The target is a DUF982 domain-containing protein from Alphaproteobacteria, and the sequence used here may be a single domain of it: MAEHAIHPPIHLVTHPDEPVRSLEAAAKVIRRHAGDQLDRKAEHVLHQIKSAATLEQAEAAGKTFRAWAEAEGLLLVPPEDRKRA

Its site is formed from helices and loops. It offers nonpolar side chains at Val13, Leu74 and Leu76, the ring of His33, accessible backbone around Arg32 and Gly73, and charged residues including Asp39, Glu72 and Arg82.

The starting design is a 93-residue minibinder: MRRSRREREREERVKRRMLRIMRRMSREQLMRVAERVGMSPNAREQFRQIIERKRESGRDPHEYALNFLVAQFRKARPGAGLEELLRIVEEVA

The binder engages mainly through helices 3 and 4. Its Ile50, Tyr64 and Phe68 supply nonpolar packing, Asn42, Gln46 and Gln72 form hydrogen bonds, and Lys75 pairs with target Asp39 and Glu72. All structures and binding outcomes are computed predictions from a modelled interface, with nothing measured. Each step makes substitutions in the parent, the best binder up to that point.

The first step, Q46I, is predicted to be tolerated, ranking level with the parent, which is retained. Gln46 in helix 3 hydrogen-bonds to target His33 and packs against it and Thr14, whereas isoleucine rests on His33 and Leu74. Some helix 4 contacts with target Glu72 and Asp39 also lapse, so the new packing may merely offset the losses.

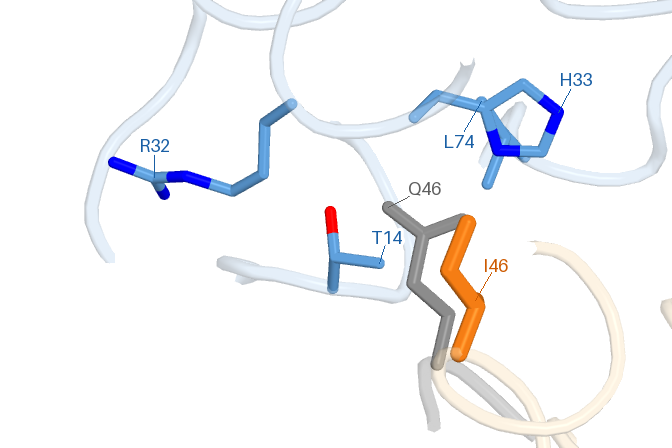
Q46I beside target Thr14, Arg32, His33 and Leu74, with the old side chain gray, the new one orange and target residues blue. Throughout, dashed lines are the polar contacts of just the one model drawn; the text goes by what most predictions agree on, which may be fewer bonds.

R59E+A71L ranks lower. In the parent, loop residue Arg59 lies against target Pro79, near the like-charged Arg82, and binder Ala71 touches target Glu72. Glutamate should relieve the repulsion, yet the variant cannot be placed reliably, and this step does not separate the two substitutions.

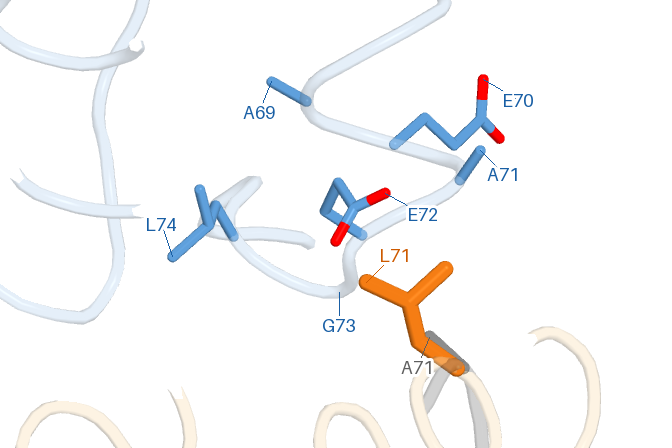
A71L overlaid on the parent's pose, with target residues Ala69 to Leu74.

Q49E leaves the ranking essentially unchanged and is not kept. Gln49 in helix 3 only grazes target Thr14, so there may be little to lose, although the variant's placement is uncertain.

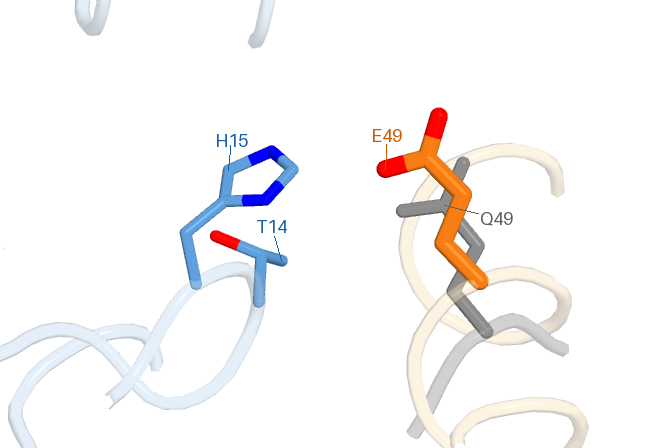
Q49E with target Thr14 and His15.

With A43I, the modelled interface improves, and the variant becomes the parent. Alanine at this helix 3 position makes no consistent contact, while the longer, branched isoleucine reaches target His33. Binder Gln46 also gains a hydrogen bond to that residue's backbone, suggesting that packing against the ring steadies nearby polar contacts.

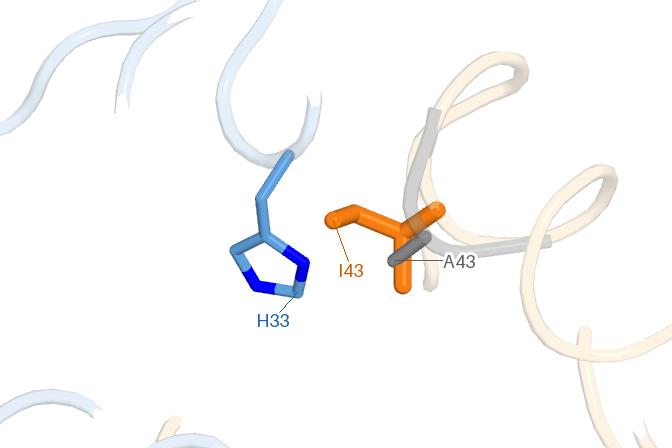
A43I with target His33.

I43G is strongly disfavored by the calculation. Glycine removes the side chain that meets target His33, and no dependable binding geometry emerges. Since alanine also lacked that contact, glycine's tendency to destabilize helices may contribute. Binder Ile43 stays.

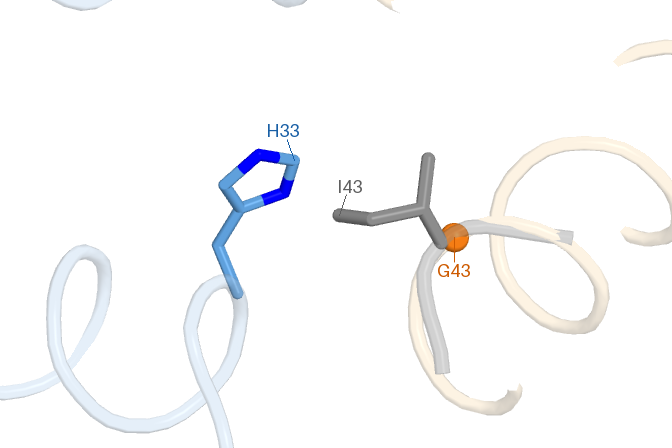
I43G with target His33.

R16N is predicted to be neutral, and the parent stands. Neither residue at this helix 1 position touches the target consistently, which probably explains the indifference.

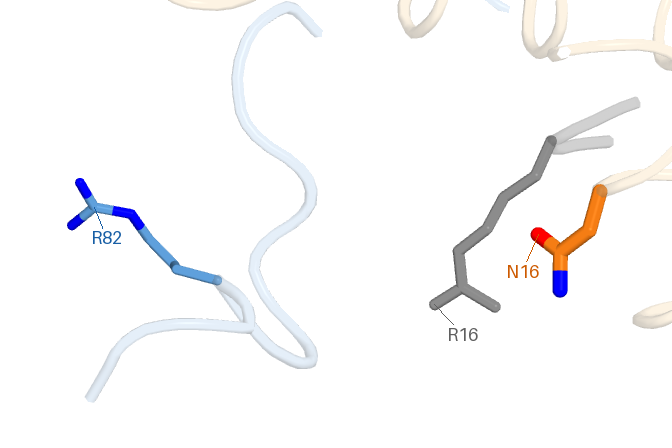
R16N with target Arg82.

N42H is predicted to be advantageous and is carried forward. In the parent, this helix 3 asparagine hydrogen-bonds to the backbone of target Arg32 and His33. Histidine keeps only the Arg32 bond, so the contacts do not account for the gain.

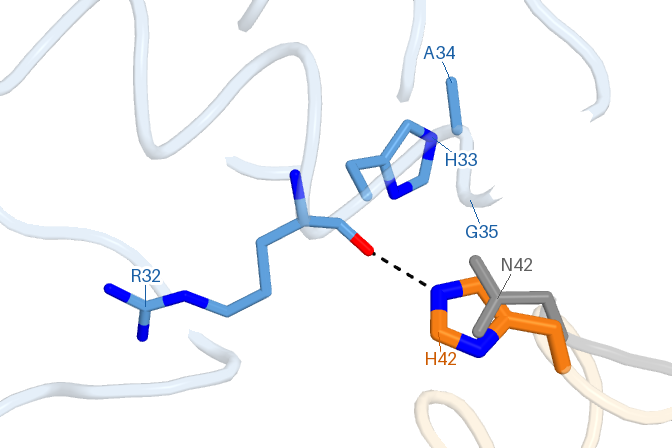
N42H with target Arg32, His33, Ala34 and Gly35.

Under Y64F+K75Y, the modelled interface deteriorates sharply, leaving no reliable pose. Binder Tyr64 packs against target Val13 and Leu76 and hydrogen-bonds to the Leu76 backbone, while binder Lys75 forms salt bridges with target Asp39 and Glu72. The pair removes a hydroxyl and a positive charge from helix 4, and either loss could be responsible.

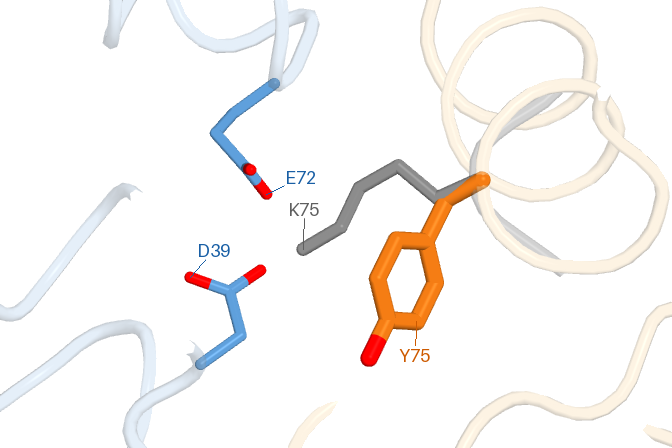
K75Y overlaid on the parent's pose, with target Asp39 and Glu72.

F68L is predicted to diminish binding. The helix 4 phenylalanine spans target His33, Gly73 and Leu74, but leucine reaches only Gly73. The binder shifts, and its Gln72 loses a hydrogen bond to target Glu72. New contacts from binder Tyr64 and Asn67 apparently cannot replace the broad aromatic ring.

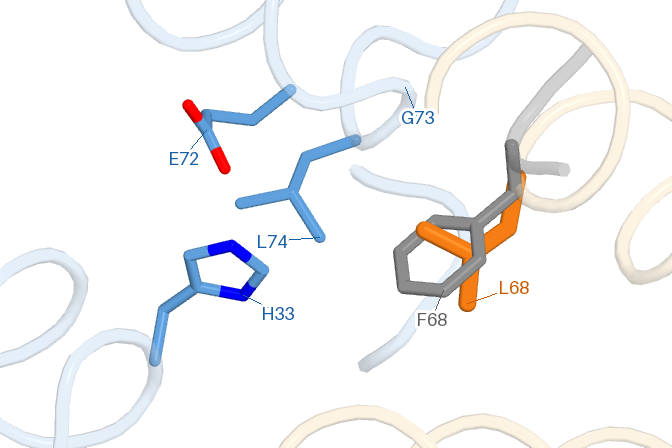
F68L with target His33, Glu72, Gly73 and Leu74.

I43T+F68K ranks far lower and cannot be positioned with confidence. Both parent residues lie against target His33, and both replacements are more polar. Burying a lysine charge near target Leu74 would plausibly be costly, though the threonine may share the blame.

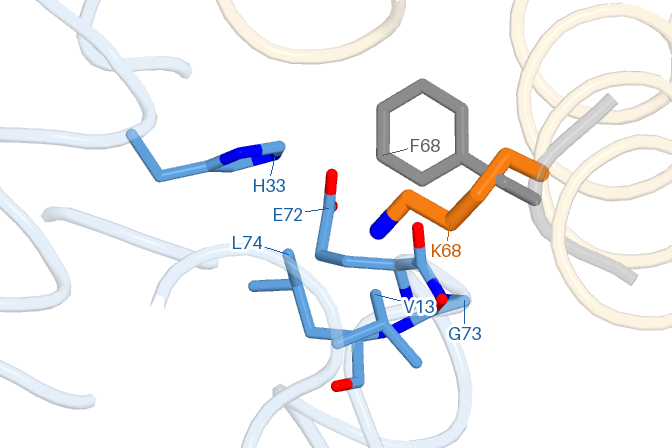
F68K overlaid on the parent's pose, with target Val13, His33, Glu72, Gly73 and Leu74.

The calculation favors N67Q, which joins the parent. Asn67 in helix 4 scarcely reaches target Gly73. Glutamine, one methylene longer, packs there and hydrogen-bonds to the backbone of Gly73 and Leu75. The added reach seems to outweigh binder Phe68 losing its own contact with target Gly73.

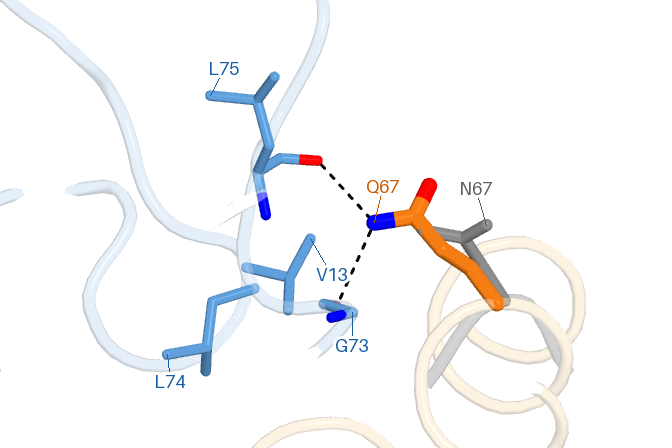
N67Q with target Val13, Gly73, Leu74 and Leu75.

R59Y ranks about level with the parent and is not adopted. The loop residue trades packing on target Pro79 for Leu76. Binder His42 gains a hydrogen bond to the target Gly35 backbone, while binder Gln67 stops packing against Gly73, and these exchanges appear to cancel.

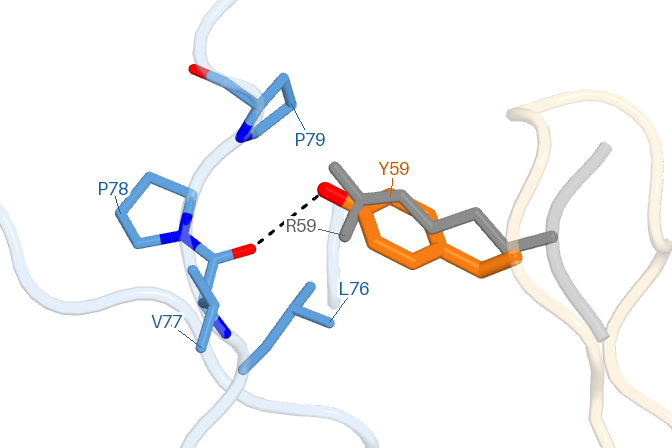
R59Y with target Leu76, Val77, Pro78 and Pro79.

R59I+Q72M is predicted to be severely damaging. The binder adopts a different pose, in which its Ile59 has no lasting contact and Met72 only brushes target Thr14. Gone are the packing against target Pro79 and the hydrogen bond from helix 4 to the target Glu72 backbone, either of which may have helped orient the parent.

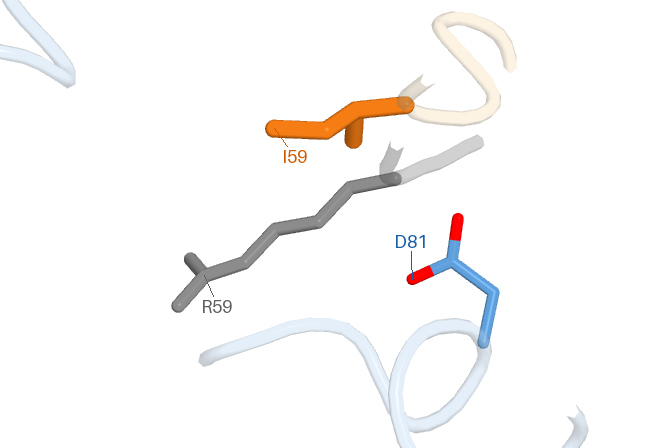
R59I with target Asp81, the parent overlaid on the variant's pose.

A71L, now made alone, ranks far lower. Binder Ala71 in helix 4 sits against target Glu72, and with leucine there is no trustworthy placement. The helix probably approaches too closely to admit a larger side chain, which may also have hindered R59E+A71L.

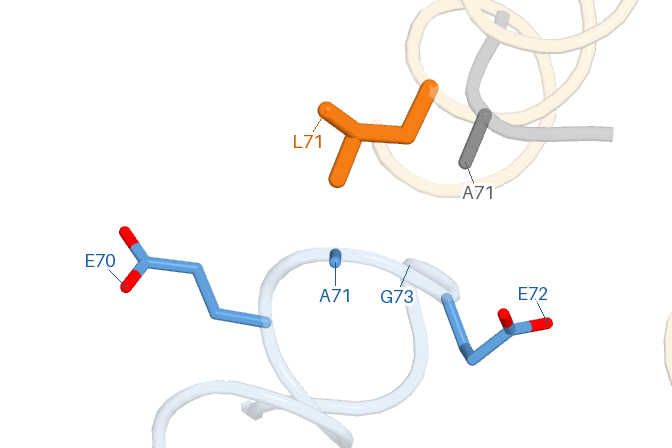
Binder substitution A71L with target Glu70, Ala71, Glu72 and Gly73.

R59Y+Y64N is predicted to boost binding substantially and gives the new parent. In place of arginine's contact with target Pro79, binder Tyr59 packs against Val13, Pro16 and Leu76 and hydrogen-bonds to the Val13 backbone. Binder Asn64 still touches target Val13, gives up Leu76 and hydrogen-bonds to Arg82. Because R59Y alone was neutral, the smaller residue at position 64 may free space for the loop tyrosine, although Y64N is never tested separately.

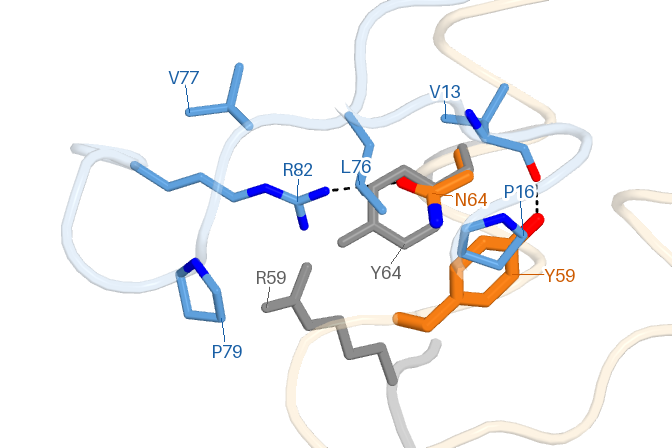
R59Y+Y64N with target Val13, Pro16, Leu76, Val77, Pro79 and Arg82.

With N64D+A71G, the modelled interface deteriorates greatly. Binder Asp64 keeps the target Val13 contact and turns the Arg82 hydrogen bond into a salt bridge, but binder Gly71 hardly meets target Glu72. Binder Tyr59 loses its hold on Val13, and binder Arg53 exchanges a salt bridge with target Asp17 for a hydrogen bond to the Thr14 backbone. Glycine may loosen helix 4, or the new charge may disturb its neighbors.

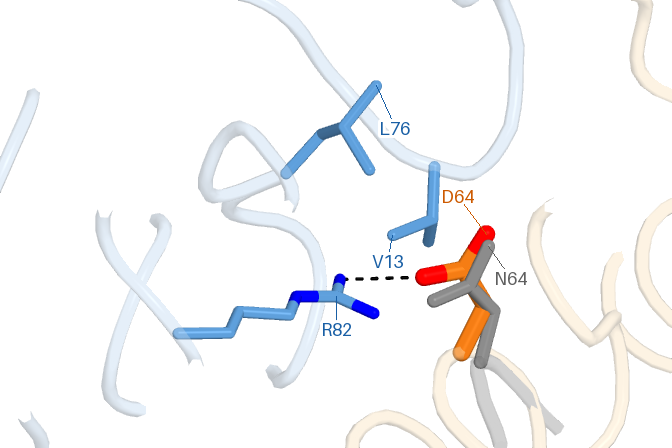
N64D with target Val13, Leu76 and Arg82.

The best design carries N42H+A43I+R59Y+Y64N+N67Q, ranks far above the start and has a confidently predicted interface. Its sequence is: MRRSRREREREERVKRRMLRIMRRMSREQLMRVAERVGMSPHIREQFRQIIERKRESGYDPHENALQFLVAQFRKARPGAGLEELLRIVEEVA

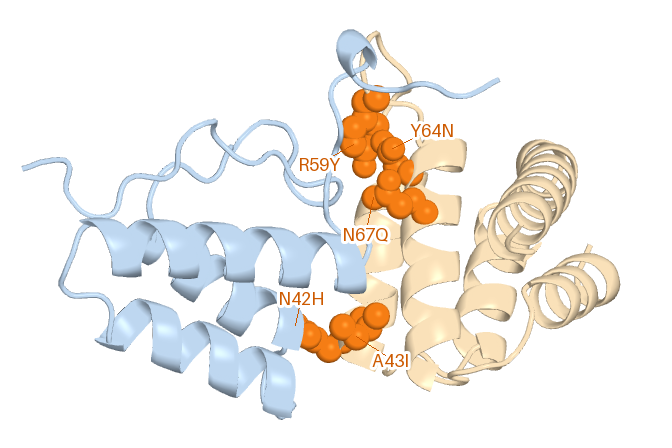
The final complex, with the target pale blue, the binder pale orange and side chains that differ from the start as orange spheres.

Against this target, the predictions favor nonpolar packing flanked by hydrogen bonds to the target backbone. The binder's Phe68 covers target His33 and Leu74, while its Ile50 and Tyr59 meet target Val13, the tyrosine being advantageous alongside the smaller Asn64. Isoleucine is favored at binder position 43, although its His33 contact is not evident in the final model. Polar side chains of suitable reach, the binder's His42, Gln46, Gln67 and Gln72, bond to the backbone around target Arg32 and Gly73. Complementary charges complete the interface, pairing binder Lys75 with target Asp39 and Glu72, binder Arg53 with Asp17, and binder Glu63 with Arg82.

The predictions disfavor glycine at binder position 43, leucine in place of the ring at 68, and leucine's bulk at 71, where alanine fits. Evidence from paired substitutions is less certain, but it cautions against charge at 64 or 68, glycine at 71, and giving up the binder's Gln72 or Lys75.